# A nanobody interface on a Eubacterium N-acetyltransferase

The surface covered by the nanobody, on an N-acetyltransferase from Eubacterium, centred on an exposed β-strand flanked by helices and loops. In the starting design, CDR3 lay along this strand, CDR2 met a helix and loop to one side, and CDR1 reached a helix on the other.

Target sequence: MKGIESDEFIKEYINFLKTESVYKIFIMEKNEQIIAAMFVTMIRKVPKPNKKESYIAYLTNVYTLKEYRNQGVGTKMLSYIKNYLKQNRCENIIVWPSDKAIDWYARNGFKSENEILECEL

Starting nanobody sequence: QVQLVESGGGLVQAGGSLRLSCAASGFTLSFDITGWYRQAPGKEREFVAAIDSFNGSTYYADSVKGRFTISRDNAKNTVYLQMNSLKPEDTAVYYCAVGLKAVGTGRPYPLYWGQGTQVTVSS

The predicted pose of the binder on its target:
């Protein structure tokens, strides 16, 4: 997220976040500064008879401050998030990665061979 | 907009109990982590307890484990701190806070604070 000169844009962004109920926002803190963030959208699956409530997670807004990149910050965060989601009835995590990030996701257990289909609208 | 209102503070004898409440309004589930912090005169504000309202997980500072219990009433959007076996060193202004999930700690990265409620434990 780029810094901006107007406090009004920052207030608008925070206001957006506080009205959205689907996002869980994870951050990495160092010296009281946010150095990385990841957003998770929880998609609740329709309940079925004889099954407990479950979720699919959509990972977005993955960002690490430039000076903290390539130091394992993202990997540590993702490991924490995977464990959190697993403990909270989340079956899968999906991501729509940039081309540059595909290898990083693969090293972290994401597979590109799947049965997910998309239709451009 | 976002408002956090603490209540339940007061004066109590050592060994006694108090129950603090934090009523929240003006925000949604994106701020799932509610925490209690406290600040004694001349000291830095310190973490006491936190609850993840999505899954009910709780986290405590070592100094209060076994004596304090954090809980939440989702219907009232209120978080409680039950403080038992109070000691004079628990004397502080207690603040509730909400914020973002900080990886590895269980507590919030605070974005909003309440006004605080005084707890005084006399010996």
């Amino acid at each position: 997220m780029k810094g901006i000169e107007s406090d009004e844009f920052i207030k608008e962004y925070i206001n957006f976040l506080k009205t959205e109920s689907v996002y869980k926002i994870f951050i990495m803190e160092k010296n009281e500064q946010i150095i990385a963030a990841m957003f998770v959208t929880m998609i609740r699956k329709v309940p079925k008879p004889n099954k407990k409530e479950s979720y699919i997670a959509y990972l977005t807004n993955v960002y690490t401050l430039k000076e903290y990149r390539n130091q394992g910050v993202g990997t540590k965060m993702l490991s924490y998030i995977k464990n959190y989601l697993k403990q909270n009835r989340c079956e899968n995590i999906i991501v729509w990665p940039s081309d540059k990030a595909i290898d990083w996701y693969a090293r972290n257990g994401f597979k590109s061979e799947n049965e997910i289909l998309e239709c451009e609208l | 907009q976002v408002q956090l209102v603490e209540s339940g503070g007061g004066l109590v004898q050592a060994g006694g109990s108090l129950r603090l409440s934090c009523a929240a309004s003006g925000f949604t589930l994106s701020f799932d982590i509610t925490g209690w912090y406290r600040q004694a005169p001349g000291k830095e504000r310190e973490f006491v307890a936190a609850i993840d309202s999505f899954n009910g997980s709780t986290y405590y500072a070592d100094s209060v484990k076994g004596r304090f219990t954090i809980s939440r009433d989702n219907a009232k959007n209120t978080v409680y701190l039950q403080m038992n076996s109070l000691k004079p060193e628990d004397t502080a202004v207690y603040y509730c806070a909400v914020g973002l999930k900080a990886v590895g700690t269980g507590r919030p990265y605070p974005l909003y604070w309440g006004q605080g409620t005084q707890v005084t434990v006399s010996s």

All structures and effects on binding were computed rather than measured, with a model scoring each interface. Each mutant was built on and compared with the best design up to that point, termed the baseline. Residues were numbered sequentially along each chain, without an antibody numbering scheme.

## The central strand and its flanks

The mutant p.Gly26Asp + p.Thr28Tyr + p.Val103Phe was predicted to be severely deleterious. Binder Val103, in CDR3, had paired its backbone with target Ile27 and placed its side chain among target Met28, Met77 and Tyr80, whereas both CDR1 residues had only grazed target Lys18. The mutant could not be placed reliably on the target. A phenyl ring may have overfilled the pocket, but the CDR1 mutations could also have contributed.

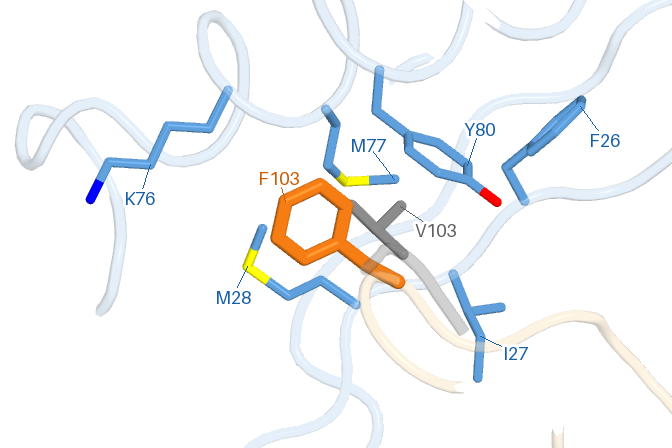
The p.Val103Phe site with target Met28, Met77 and Tyr80, showing the old side chain in gray, the new one in orange and target residues in blue. The close-ups each come from a single predicted structure, whose polar contacts are dashed; the discussion ignores those that don't recur across predictions.

The combination p.Asp52Arg + p.Ala102Gly + p.Gly104Ser was far inferior by the score, and no dependable binding arrangement emerged. In CDR2, Asp52 had hydrogen-bonded to target Tyr84, while in CDR3 Ala102 had rested on target Ile27 and Gly104 had skimmed target Tyr80. Charge reversal and a more flexible CDR3 backbone were both plausible causes.

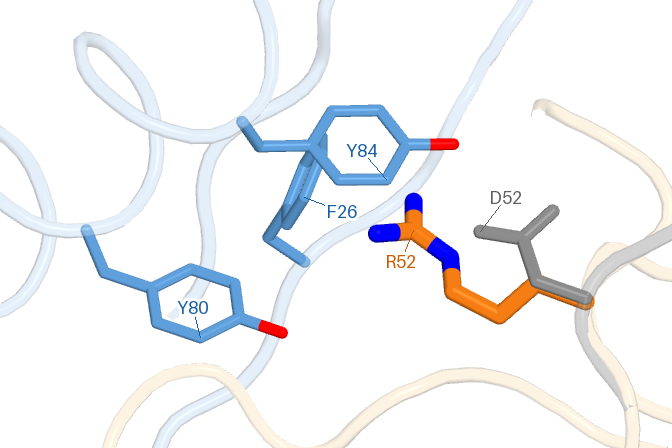
The p.Asp52Arg site, laid onto the baseline pose, with target Phe26, Tyr80 and Tyr84.

The single mutation p.Gly104Asn outperformed the baseline in silico. Where glycine had offered no side chain, asparagine lay against target Met28 and hydrogen-bonded to the backbone of target Glu29. Binder Phe54 also gained contact with target Tyr84. The short amide probably helped secure CDR3 along the strand, and this mutant became the baseline.

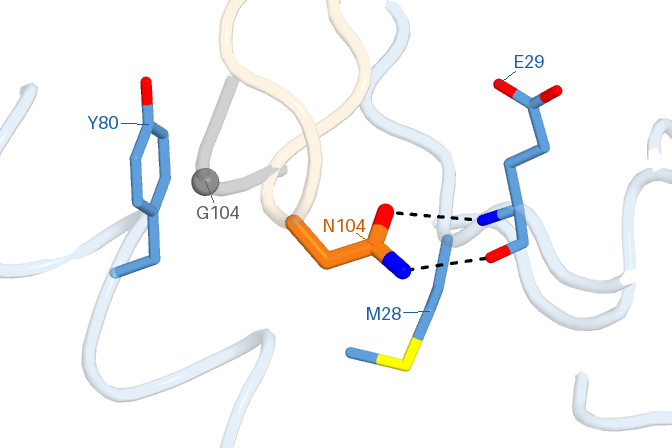
The p.Gly104Asn site with target Met28, Glu29 and Tyr80.

At the adjacent position, p.Thr105Asp was predicted to be deleterious. Threonine had made glancing contact with target Glu29, whereas aspartate had no persistent partner. A carboxylate was presumably a poor substitute for a small neutral side chain beside this acidic residue, and threonine was retained.

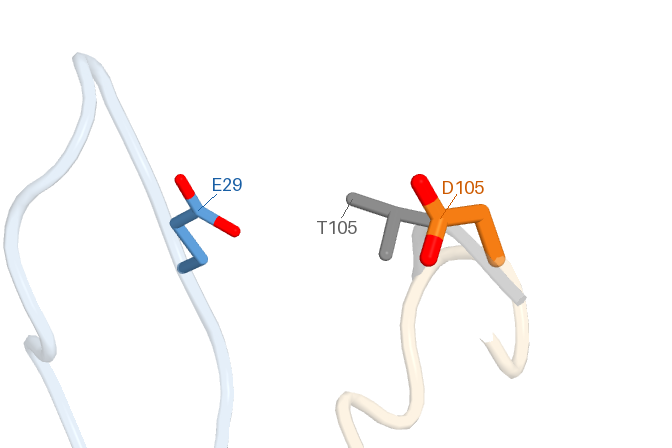
The p.Thr105Asp site with target Glu29.

## CDR3 between the strand and the helices

The mutant p.Lys101Met + p.Val103Ile + p.Tyr112Phe was superior by the score and became the baseline. Binder Met101 preserved the backbone hydrogen bonds to target Ile25 and Ile27 and the contacts with target Lys24, Phe26 and Tyr80, while adding target Tyr84. Binder Ile103 brought an extra carbon into the pocket that valine had occupied, lined by target Phe26, Met28, Met77 and Tyr80. The ring at binder position 112 moved from target Lys11 to Leu17 and Lys18. Fuller nonpolar packing was a likely explanation, although no mutation could be credited individually.

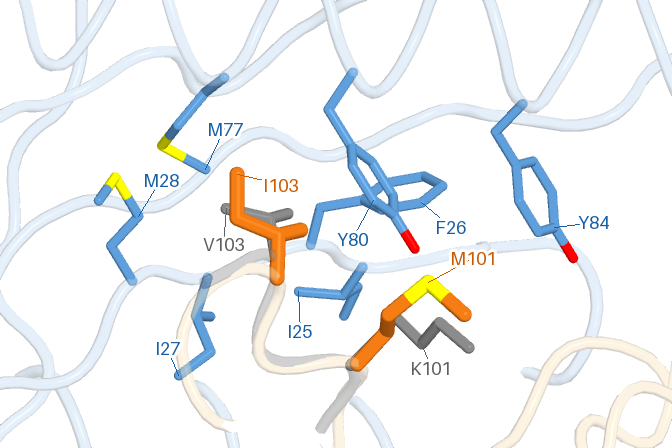
The p.Lys101Met + p.Val103Ile sites with target Phe26, Met28, Met77, Tyr80 and Tyr84.

On this background, p.Leu100Ile + p.Asn104Val + p.Phe112Tyr underperformed in silico. Binder Ile100 stayed on target Ile25 and Ile27 and also reached Tyr13, while binder Tyr112 shifted to target Ile14. Binder Val104 gave up target Met28, although its backbone, like binder Thr105, now hydrogen-bonded to target Glu29. Elsewhere, binder Met101 lost target Lys24 and Tyr84, and binder Tyr109 lost target Glu29. The lost packing may have outweighed the new contacts.

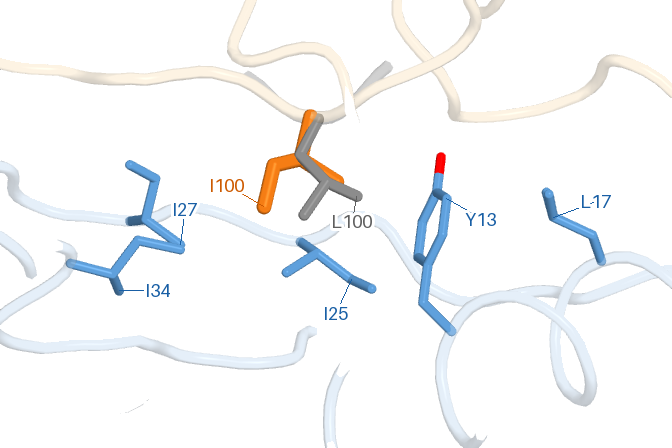
The p.Leu100Ile site with target Tyr13, Leu17, Ile25, Ile27 and Ile34.

The set p.Leu100Met + p.Asn104Tyr + p.Phe112Leu was predicted to be neutral. The longer Met100 of the binder added target Ile4 and Phe9 to its partners, and framework Val2 met target Ile14. Binder Tyr104 lay on target Met28 and Tyr80 but lacked the hydrogen bond to Glu29. Binder Leu112 only brushed target Leu17, and binder Met101 lost target Lys24. Gains and losses apparently cancelled, and the baseline was kept.

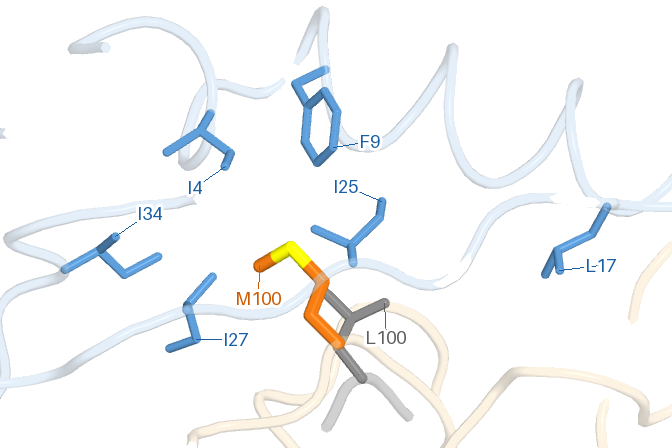
The p.Leu100Met site with target Ile4, Phe9, Ile25 and Ile27.

## The CDR2 patch and the surroundings of target Glu29

The mutant p.Phe54Tyr + p.Asn55Tyr + p.Tyr109Ser was predicted to be highly damaging. Binder Phe54 had nestled among target Met42, Tyr55, Tyr84, Asn88 and Arg89, but its tyrosine replacement kept only a marginal contact with target Tyr55. Tyrosine at binder position 55 remained against target Tyr84 and Asn88 without the hydrogen bond to the latter. In CDR3, Ser109 hydrogen-bonded to target Glu29 but no longer covered target Ile27 and Ile34. Binder Phe31 also withdrew from target Lys24 and Met42. The loss of aromatic packing at separate sites probably accounted for the size of the effect.

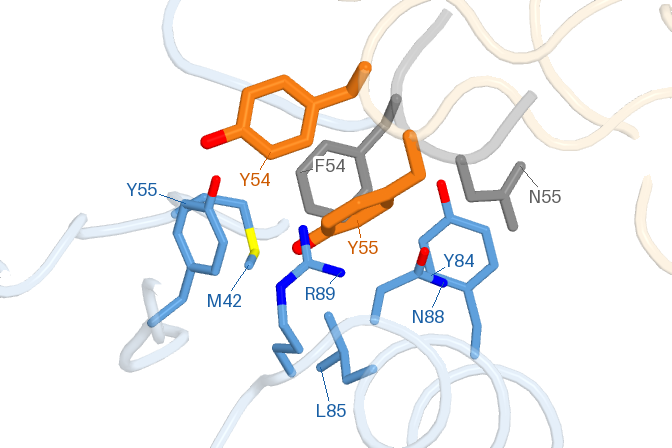
The p.Phe54Tyr + p.Asn55Tyr sites with target Met42, Tyr55, Tyr84, Asn88 and Arg89.

Within CDR3, p.Leu100Tyr + p.Asn104Leu + p.Thr105Glu underperformed by a wide margin in silico. Binder Tyr100 kept the same partners as leucine. Binder Leu104, which lacked an amide, lost the hydrogen bond to target Glu29 and scarcely reached target Met28, while binder Glu105 brought a negative charge close to target Glu29. The missing bond and charge repulsion could have acted together.

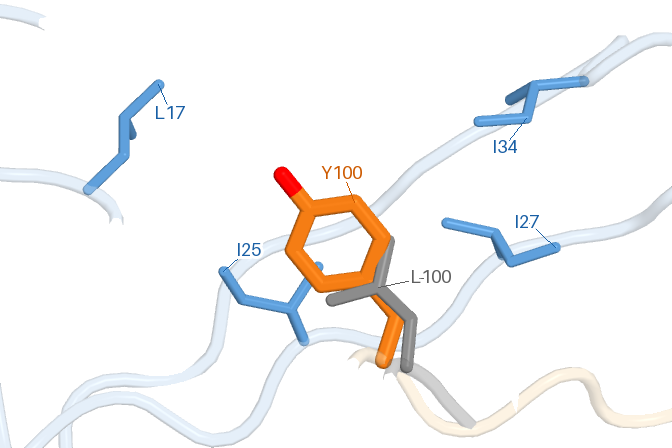
The p.Leu100Tyr site with target Leu17, Ile25, Ile27 and Ile34.

## The N-terminal helix of the target

Near the end of CDR3, p.Leu111Tyr was predicted to be tolerated, with no clear gain. Leucine had made no lasting contact, whereas tyrosine lay along target Ile10, Tyr13, Ile14 and Leu17 and hydrogen-bonded to Tyr13. These contacts did not explain the unchanged outcome, and the mutation was not carried forward.

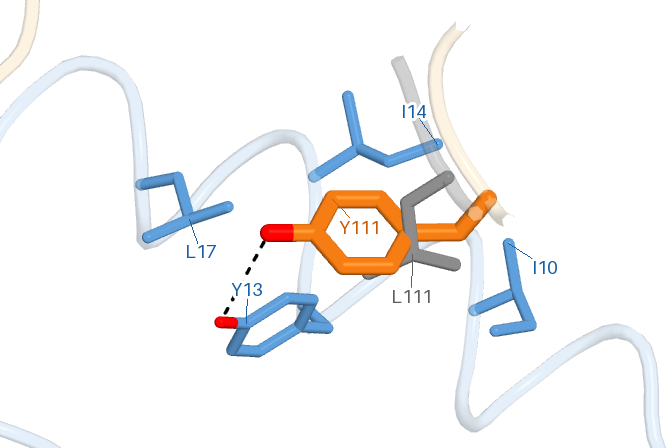
The p.Leu111Tyr site with target Ile10, Tyr13, Ile14 and Leu17.

The reversion p.Phe112Tyr was roughly level with the baseline by the score, so phenylalanine remained. The ring left target Leu17 and Lys18, and binder Phe31 and Met101 lost their packing against target Lys24, all at little apparent cost. This suggested that the earlier gain involving p.Tyr112Phe had come mainly from binder position 101, 103 or both, and the earlier loss involving p.Phe112Tyr from position 100, 104 or both.

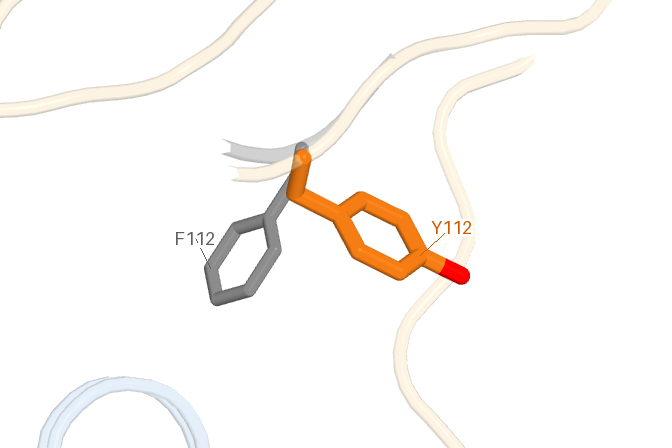
The p.Phe112Tyr site, with the baseline binder laid onto the new pose and no target residue near enough to draw.

## The strand-pairing segment of CDR3

The mutation p.Ile103Lys was predicted to be strongly deleterious. Lysine maintained the backbone pairing with target Ile27 and contact with target Phe26 and Tyr80, but lost target Met28 and Met77. The nanobody shifted, so that its Asp32 formed a salt bridge with target Lys24 while its Phe31 lost contacts with target Val22, Tyr23 and Lys24. The nonpolar pocket seemed unable to accommodate a charged group, which is costly to remove from water.

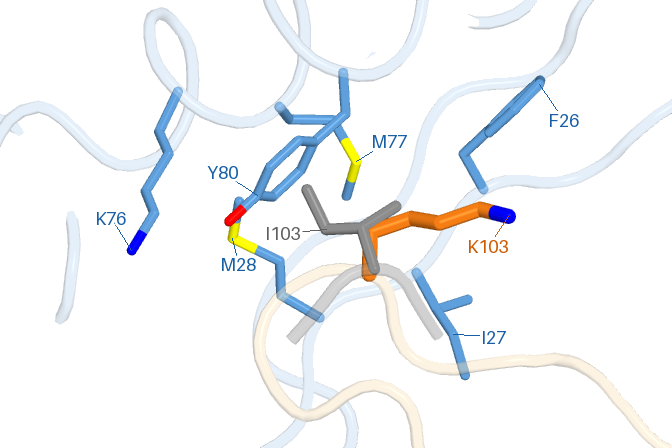
The p.Ile103Lys site with target Phe26, Ile27, Met28, Met77 and Tyr80.

For p.Met101Phe, the predicted effect was neutral. Phenylalanine kept target Tyr80 and the backbone pairing with target Ile27, but lost the pairing with Ile25 and the packing against Lys24, Phe26 and Tyr84. Why these losses cost so little was not evident from the contacts. Methionine was retained.

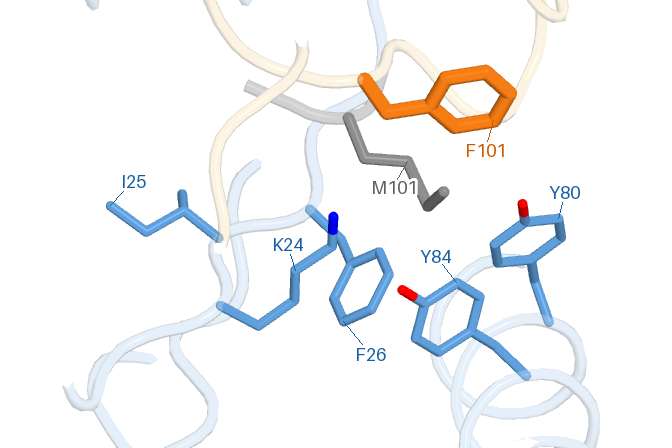
The p.Met101Phe site with target Lys24, Ile25, Phe26, Tyr80 and Tyr84.

At the base of CDR3, p.Gly99Val was predicted to be beneficial and entered the baseline. Neither residue contacted the target consistently. Elsewhere, binder Thr28 and Thr105 gained hydrogen bonds to target Ser21 and Glu29, respectively, and binder Ala102 reached target Glu29. Some contacts disappeared, including the hydrogen bond from binder Asn55 to target Asn88. The benefit was presumably indirect, perhaps because valine restricted the loop more than glycine had.

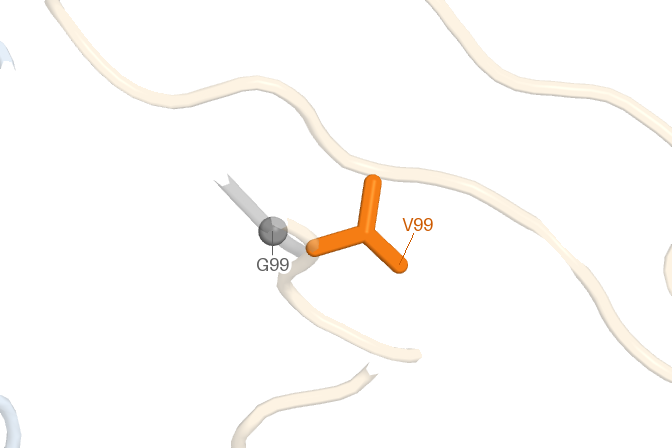
The p.Gly99Val site, with no target residue near enough to draw.

The mutant p.Thr105Arg was inferior to this baseline by the score. Arginine replaced threonine's packing and hydrogen bond at target Glu29 with a salt bridge and a bond to that residue's backbone. Binder Asn55 and Tyr109 gained hydrogen bonds, but binder Asn55, Ala102 and Ile103 lost packing against target Tyr84, Glu29 and Phe26, respectively. Since aspartate had also underperformed, the position appeared to suit a compact neutral residue better than either charge.

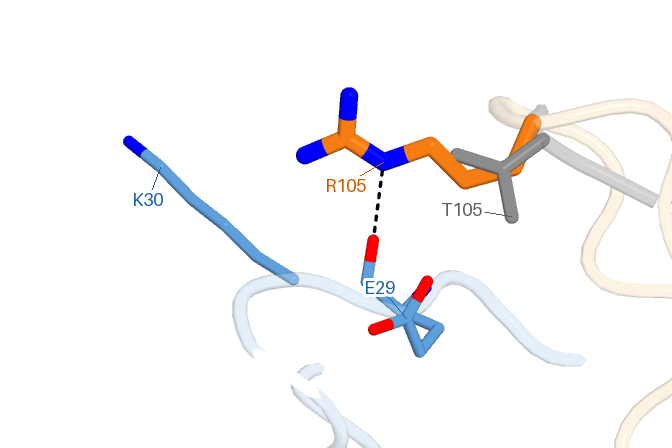
The p.Thr105Arg site with target Glu29 and Lys30.

With p.Ile103Thr, the design underperformed in silico. Threonine preserved the pairing with target Ile27 and added a hydrogen bond to its backbone, but, like lysine, lost target Met28 and Met77. The polar bond apparently did not compensate for leaving the pocket partly unfilled.

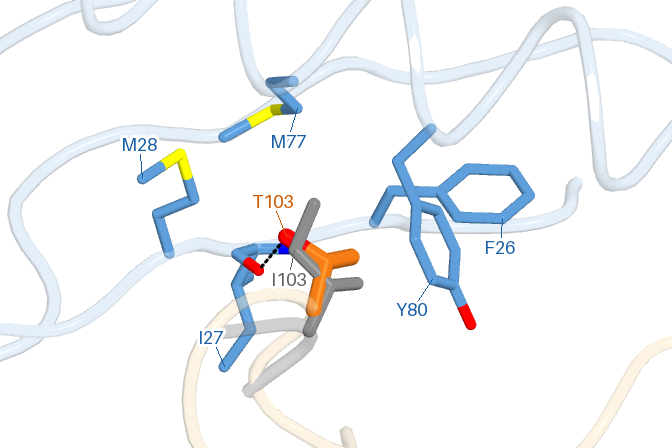
The p.Ile103Thr site with target Phe26, Ile27, Met28, Met77 and Tyr80.

## The interface as a whole

The best design carried p.Gly99Val + p.Lys101Met + p.Val103Ile + p.Gly104Asn + p.Tyr112Phe. It was far superior to the starting design by the score, and its interface was predicted with confidence.

Final nanobody sequence: QVQLVESGGGLVQAGGSLRLSCAASGFTLSFDITGWYRQAPGKEREFVAAIDSFNGSTYYADSVKGRFTISRDNAKNTVYLQMNSLKPEDTAVYYCAVVLMAINTGRPYPLFWGQGTQVTVSS

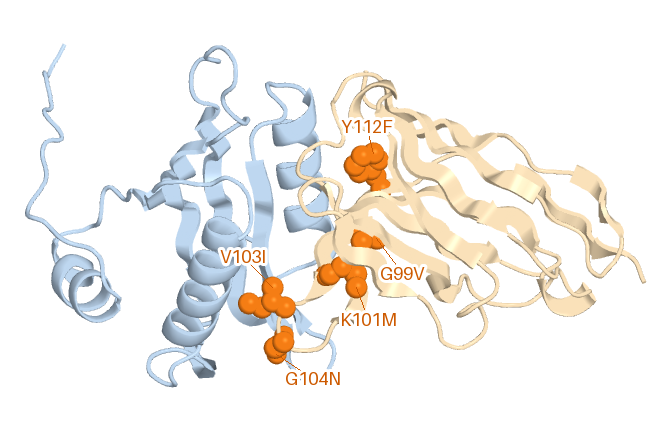
The whole final complex, with the target in pale blue, the binder in pale orange and the side chains that differ from the start as orange spheres.

The predictions favored a CDR3 that paired its backbone with target Ile27 and placed a medium-sized aliphatic side chain, Ile103, among target Phe26, Met28, Met77 and Tyr80. Around this anchor, they favored valine at binder position 99, an amide at 104 able to reach the backbone of target Glu29, and a small neutral residue at 105. Binder Leu100 and Tyr109 covered the target's strand isoleucines, while binder Phe31 and Phe54 supplied aromatic packing near target Met42 and binder Asp52 engaged target Lys24 and Tyr84, although none of these was varied alone. Binder positions 101, 111 and 112 tolerated the aromatic replacements examined.

The predictions disfavored lysine or threonine at binder position 103, either charge at 105, and the combined mutations that disturbed CDR2 together with CDR3. New hydrogen bonds or salt bridges generally brought no predicted advantage when they came at the expense of nonpolar packing.